# Mutating a nanobody against a UPF0033 domain protein

The target was a UPF0033 domain-containing protein from Gammaproteobacteria.

Target sequence: MTVEFSVDVELDATRLRCPMPLLKLKQQLNRMSVGQCIRVRATDKGSVRDFAAFLGQVGHRMLEQAEISDEFVFIIQKES

Starting nanobody (numbered sequentially, not by an antibody scheme): DVQLQESGGGLVQAGGSLRLSCAASGSIDDFFMMGWWRQAPGKEREFVARILQGGKPFLADSVKGRFTISIDSAENTLALQMNRLKPEDTAVYYCFAIDEYPYWGQGTQVTVSS

A model of the two together, with the target as the first chain:
Amino acid sequence: MTVEFSVDVELDATRLRCPMPLLKLKQQLNRMSVGQCIRVRATDKGSVRDFAAFLGQVGHRMLEQAEISDEFVFIIQKES
Amino acid sequence: DVQLQESGGGLVQAGGSLRLSCAASGSIDDFFMMGWWRQAPGKEREFVARILQGGKPFLADSVKGRFTISIDSAENTLALQMNRLKPEDTAVYYCFAIDEYPYWGQGTQVTVSS
């Protein structure tokens, strides 16, 4: 069974390197309401580590993380 | 407006140590993330380390176990302790920080001789 989430914001962070993907994610999350979901696309492998550390620190939830071809895709839900 | 200034670079023999500092004109407690990149002649910039405010550090595999990144709130500086330096560590080291904007320093040269 697949649970589908409404994705409220799309963020293209491809072709950016640390710290820019995380900065853009943080900026978008600050503009979102609790409960909203964002899909992030990135190409910098560092984003995997940076996003995980950031979300663990601030308490947002990683709903999905996948590597597709040359891209990393994240679905994140704002929780606080 | 925030300005970052690196210091502590220089020439050192292989196996030696250096400590880089990055001074910020505003409070470093306001930054969400700080870190270091480096660029050797003729190469692309290479990630070295980052630390989240109040969080755990992360270092690139090439320097893990040899370098340590830390924040000194009392001195209002970010530090990079570099031990067991190798000639391959020769580069200009750049400090970065982000809050709502990215900030970059001017760089400090580190040269490791054989």

All structures and binding outcomes here came from computational prediction, not measurement.

## F32Y/F58N

The first mutant, F32Y/F58N, was predicted to be harmful relative to the starting design, which remained the reference. In that design, Phe32 in CDR1 lay against the target's Leu22, Lys26 and Phe54, while Phe58 in CDR2 rested on the target's Arg49. Both replacements were more polar, which may have suited these packing roles poorly, but the mutant could not be placed reliably enough to tell.

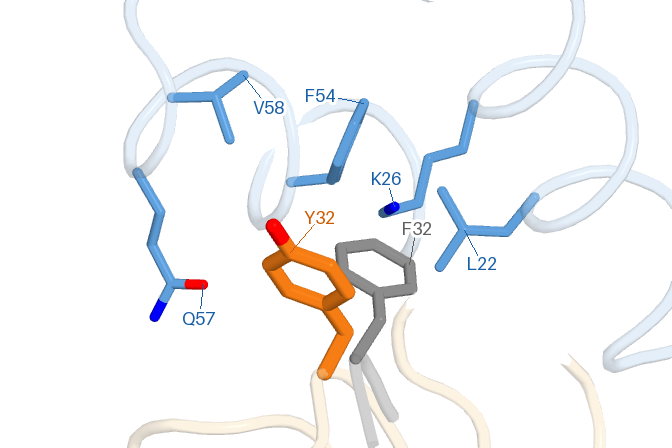
F32Y beside target Leu22, Lys26 and Phe54, with the old side chain gray, the new one orange and target residues blue. These views use one predicted model apiece and draw its polar contacts as dashes; only those that persist from model to model count as bonds in the text.

## F32L/F58I

F32L/F58I was predicted to be harmless, with no real gain, so the reference stayed. Leu32 and Ile58 kept the same partners as the phenylalanines, and the binder's Arg50 picked up contacts with target Cys18, Gly46 and Asp50. Apparently neither position needed an aromatic ring.

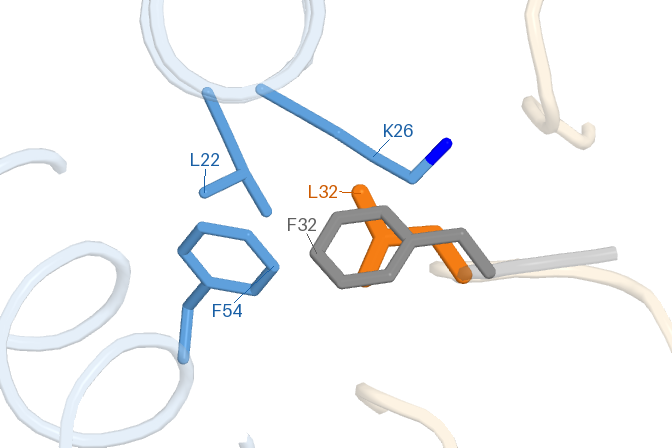
F32L with target Leu22, Lys26 and Phe54.

## L52F/F58R

Together, L52F and F58R in CDR2 were predicted to be helpful, and this mutant became the reference. Leu52 had touched the target's Ala53 and Gln57, whereas Phe52 settled against Leu22, Asp50, Ala53 and Phe54, bridging two helical stretches. Arg58 still lay along target Arg49, but also reached Gly46 and formed a salt bridge with Asp50. Fuller packing, the new charge pair or both could explain the gain.

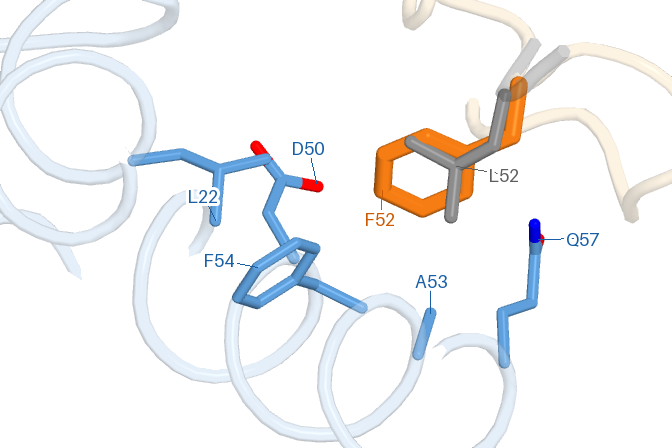
L52F among target Leu22, Asp50, Ala53, Phe54 and Gln57.

## R58K/Y101H

The R58K/Y101H mutant was predicted to be harmful and was dropped. Lys58 lost arginine's packing and its salt bridge to target Asp50, leaving a positive charge near target Arg49. In CDR3, His101 only grazed target Leu23, as Tyr101 had. That pointed to position 58, where arginine's longer reach and flat guanidinium group may have mattered as much as its charge.

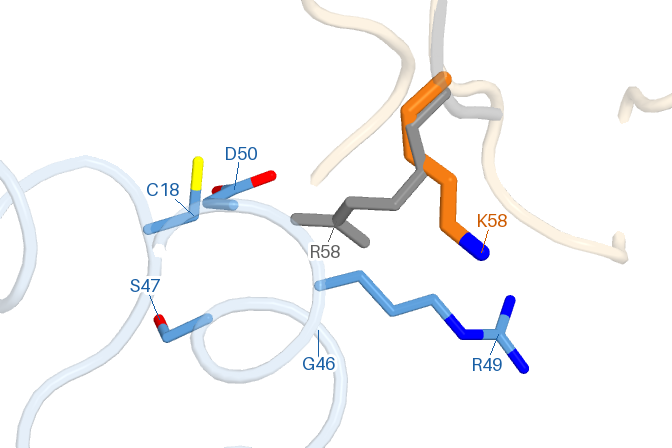
R58K near target Gly46, Arg49 and Asp50.

## G55Q/R58L

Combining G55Q with R58L was also predicted to be harmful, and gave no dependable binding pose. Gly55 in CDR2 had only brushed target Gln57, though glycine can permit loop shapes that other residues resist. Leucine at 58 could not replace the salt bridge to target Asp50, a plausible cost now that the reference had one.

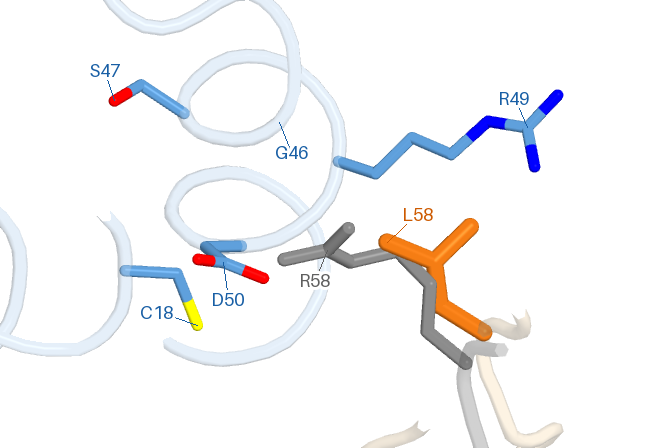
R58L near target Gly46, Arg49 and Asp50.

## I98Y/E100S

I98Y/E100S, in CDR3, was predicted to be very harmful. Ile98 had nestled against target Pro19 and Leu23, while Glu100 paired with Lys26 and hydrogen-bonded to Gln27 and Asn30. Tyrosine may have been too bulky, and serine lacked the negative charge, but the mutant's placement was too uncertain to separate these ideas.

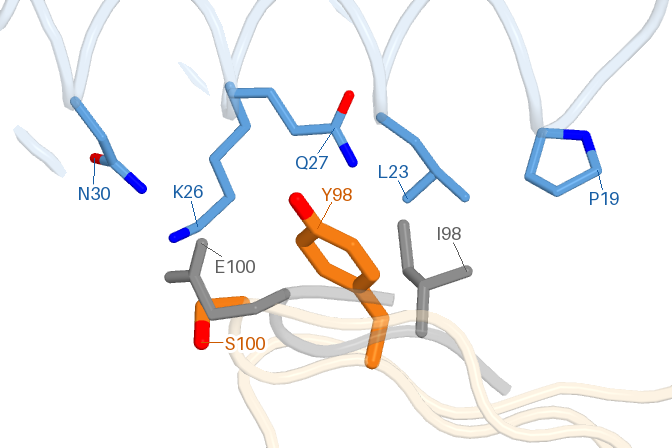
I98Y and E100S with target Pro19, Leu23, Lys26, Gln27 and Asn30.

## Q53Y/P102G

Next came Q53Y/P102G, which was predicted to be harmful. In CDR2, Tyr53 made a backbone hydrogen bond to target Gln57, which Gln53 had scarcely reached. In CDR3, however, Gly102 gave up most of proline's contact with target Leu23. The binder's Met33, Phe52 and Arg58 also lost some packing, and a new salt bridge from its Glu44 to target Arg17 apparently did not compensate.

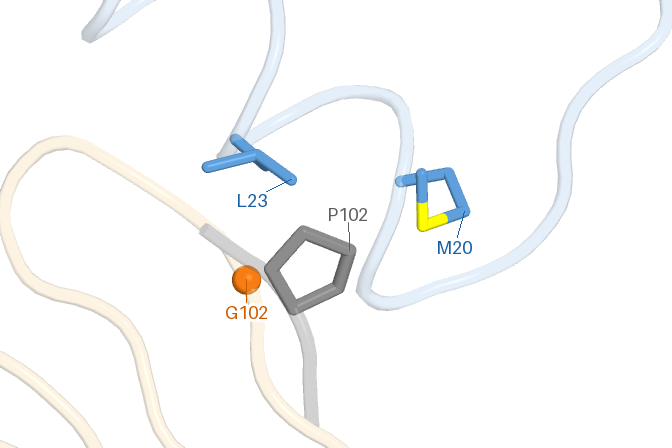
P102G beside target Met20 and Leu23.

## F52S/D99S

The double serine mutant F52S/D99S was predicted to be strongly harmful, with no convincing pose. Asp99 in CDR3 had been only marginally in contact with target Leu23 and Lys26. Phe52 had been well embedded, so trading its ring for a small polar group seemed the likelier cause.

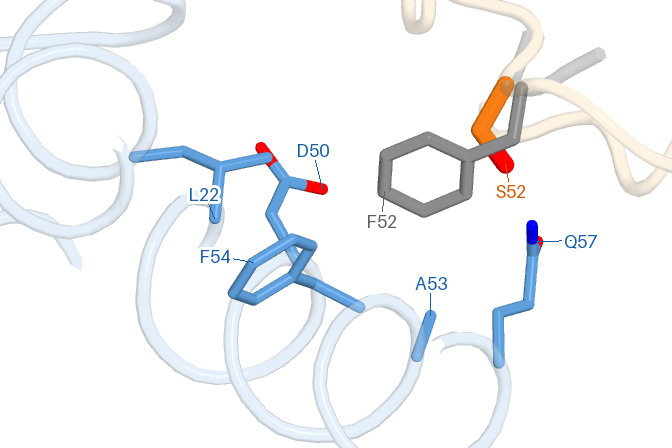
F52S, laid onto the reference pose, with target Leu22, Asp50, Ala53, Phe54 and Gln57.

## M33L/F96D

M33L/F96D was predicted to be very harmful as well. Met33 in CDR1 had covered target Pro19 and Leu22, and Phe96 at the base of CDR3 had also pressed on Pro19. Although the mutant's pose was unresolved, aspartate would bring a charge to a nonpolar contact, a harsher change than methionine to leucine.

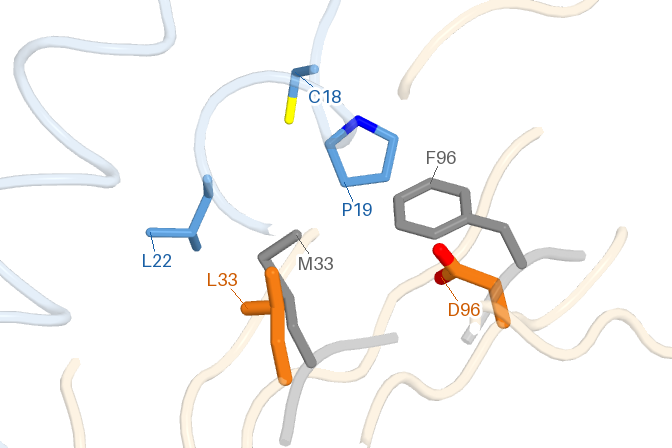
M33L and F96D around target Cys18, Pro19 and Leu22.

## M33V/R50Q

The pair M33V/R50Q was predicted to be harmful and left the binding mode uncertain. The binder's Arg50, in CDR2, had touched target Cys18 and formed a salt bridge with target Asp50, which neutral glutamine could not reproduce. Valine at 33 may also have been too short to cover target Pro19 and Leu22.

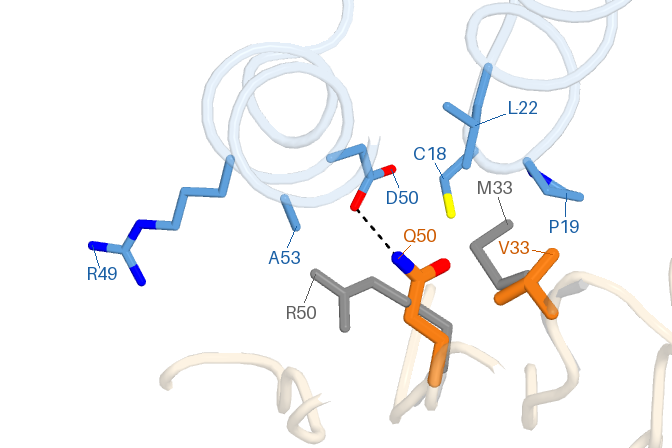
R50Q and M33V with target Cys18, Pro19, Leu22, Arg49 and Asp50.

## F32V/D99W

F32V/D99W was predicted to be severely harmful, and no trustworthy complex emerged. Valine offered less surface than Phe32 to target Leu22, Lys26 and Phe54, while tryptophan put a large ring system where Asp99 had hardly met the target. Lost packing and crowding were both possible.

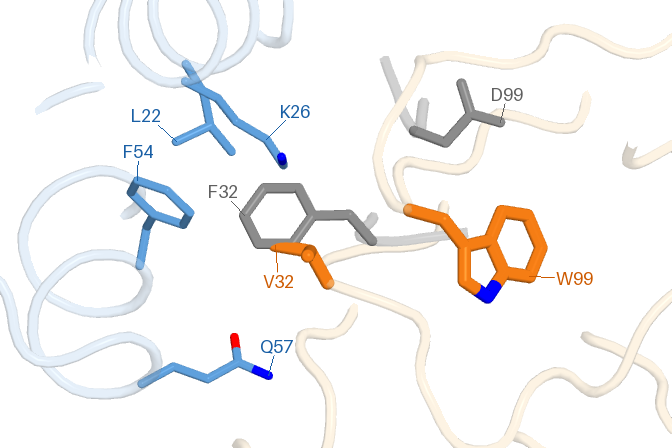
F32V and D99W with target Leu22, Lys26, Phe54 and Gln57.

## F96N/D99N

With F96N/D99N, the change was again predicted to be very harmful and the pose unreliable. Asparagine, like aspartate before it, removed the binder's ring from target Pro19, suggesting that even an uncharged polar residue fitted poorly at 96. Yet every replacement of Asp99 had also appeared in a much poorer mutant, so that residue may have mattered more than its faint contacts implied.

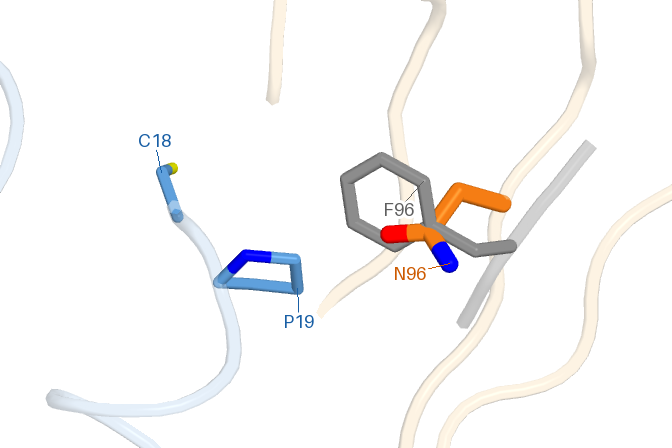
F96N beside target Cys18 and Pro19.

## R50K/E100R

R50K/E100R was predicted to be highly harmful, without a credible pose. The binder's Glu100 had paired with target Lys26, so arginine there would turn attraction into repulsion. Lysine at binder position 50 kept the positive charge, but perhaps not the geometry for reaching target Asp50.

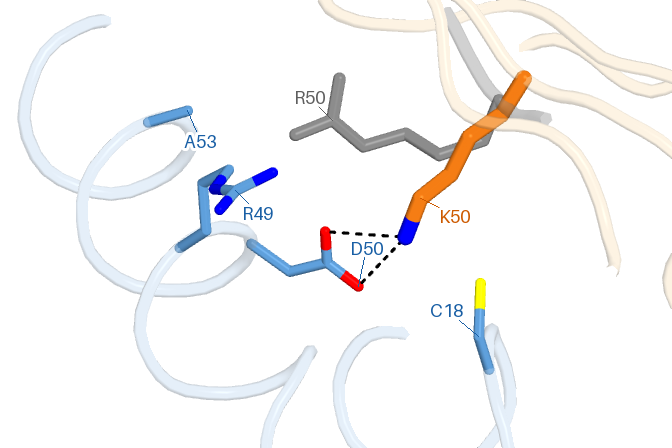
R50K near target Cys18, Arg49, Asp50 and Ala53.

## F32I/P102L

The F32I/P102L mutant was predicted to be helpful and replaced the L52F/F58R design as the reference. Ile32 kept target Lys26 and Phe54 but let go of Leu22. Leu102 rested on target Pro19, whereas proline had touched Leu23. Both remained hydrophobic against largely nonpolar surfaces, but these contacts did not clearly explain the gain.

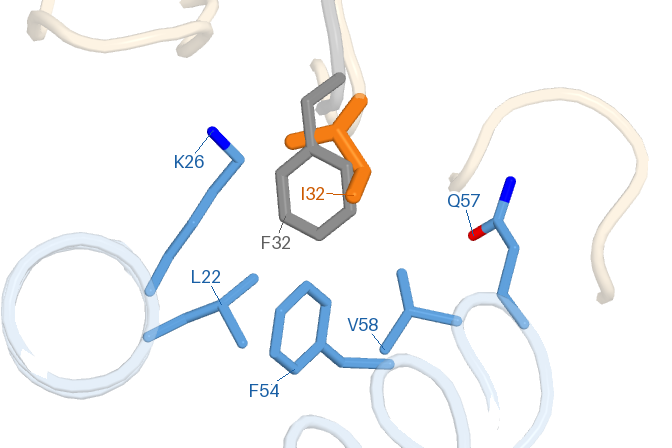
F32I with target Leu22, Lys26, Phe54, Gln57 and Val58.

## P57T/E100D

P57T/E100D was predicted to be helpful too, and was carried forward. The binder's Pro57, in CDR2, had only skimmed target Arg49, while Thr57 made a backbone hydrogen bond to it. Asp100 preserved glutamate's links to target Lys26, Gln27 and Asn30.

Elsewhere, the binder's Asp99 gained a backbone hydrogen bond to Lys26, Ile32 reached target Gln57, and Gly54 took over a backbone bond to Gln57 from Gln53. Removing proline's constraint and shortening the acid may have let the loops sit more snugly.

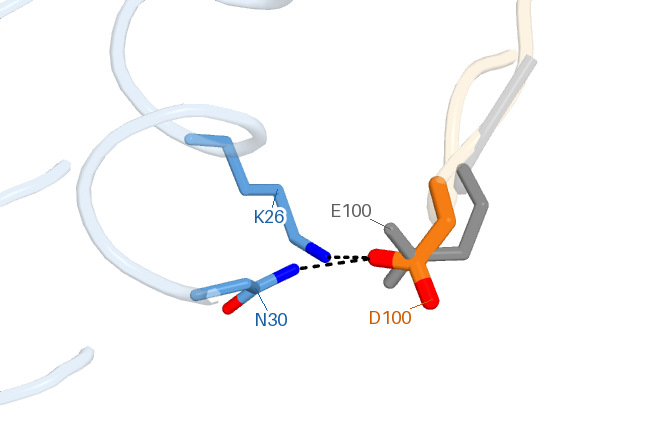
E100D with target Lys26 and Asn30.

## I32F/I98K

Pairing I32F with I98K was predicted to be very harmful, and the mutant could not be positioned with confidence. Ile32 had touched target Lys26, Phe54 and Gln57, but phenylalanine had served at 32 in earlier references. Suspicion therefore fell on Lys98, which would put a charge where isoleucine had met the nonpolar target residues Pro19 and Leu22.

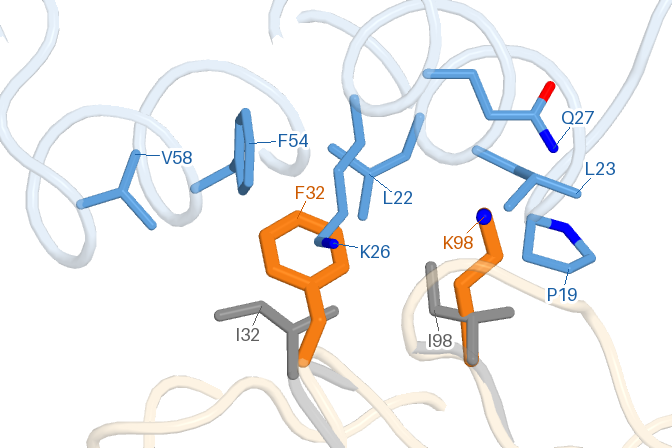
I32F and I98K, laid onto the reference pose, with target Pro19, Leu22, Leu23, Lys26 and Phe54.

## Q53T/G54S

In CDR2, Q53T/G54S was predicted to be helpful, making it the new reference. Gln53 had hardly touched target Gln57, but Thr53 hydrogen-bonded to it. Ser54 kept glycine's backbone bond to the same residue and added side-chain hydrogen bonding and packing. Short hydroxyl-bearing side chains seemed well matched to the glutamine's amide, which can both donate and accept hydrogen bonds.

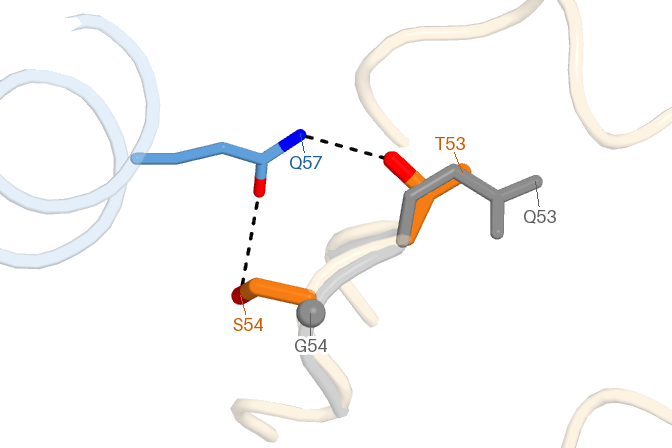
G54S and Q53T beside target Gln57.

## What the predictions favored

The best design carried F32I/L52F/Q53T/G54S/P57T/F58R/E100D/P102L. It had a confidently modelled interface and was predicted to bind far better than the start.

Final nanobody: DVQLQESGGGLVQAGGSLRLSCAASGSIDDFIMMGWWRQAPGKEREFVARIFTSGKTRLADSVKGRFTISIDSAENTLALQMNRLKPEDTAVYYCFAIDDYLYWGQGTQVTVSS

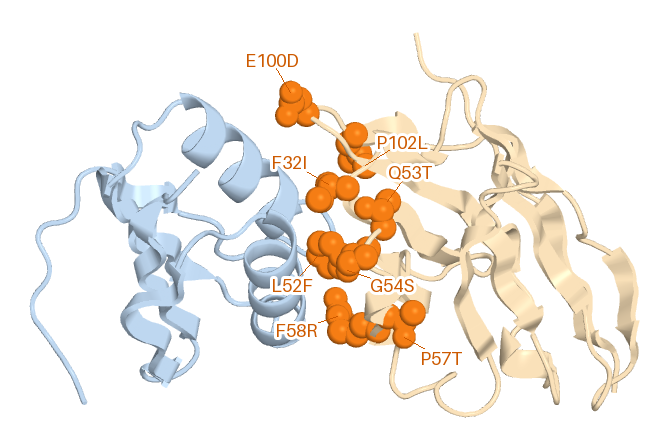
The final complex, with the target pale blue, the binder pale orange and side chains that differ from the start as orange spheres.

Because mutations came in pairs, the preferences for individual positions remained inferences. The predictions favored hydrophobic cover for the target's Pro19, Leu22, Leu23 and Phe54, supplied by the binder's Ile32, Met33, Phe52, Phe96, Ile98 and Leu102. The framework residues Trp37, Arg45 and Phe47, never varied, held the target's loop at Arg17 and Cys18.

Around that core, the favored chemistry was complementary and polar: arginines at binder positions 50 and 58 for target Asp50, and an acid at 100 for target Lys26. Small hydroxyl residues at 53 and 54 suited target Gln57, and threonine at 57 accompanied a backbone bond to target Arg49.

The predictions argued against small polar residues at binder positions 52 and 96, charge or extra bulk at 98, loss of the acid at 100, and glycine at 102. They also counselled caution with Met33 and Asp99, and against treating lysine as interchangeable with either arginine facing target Asp50.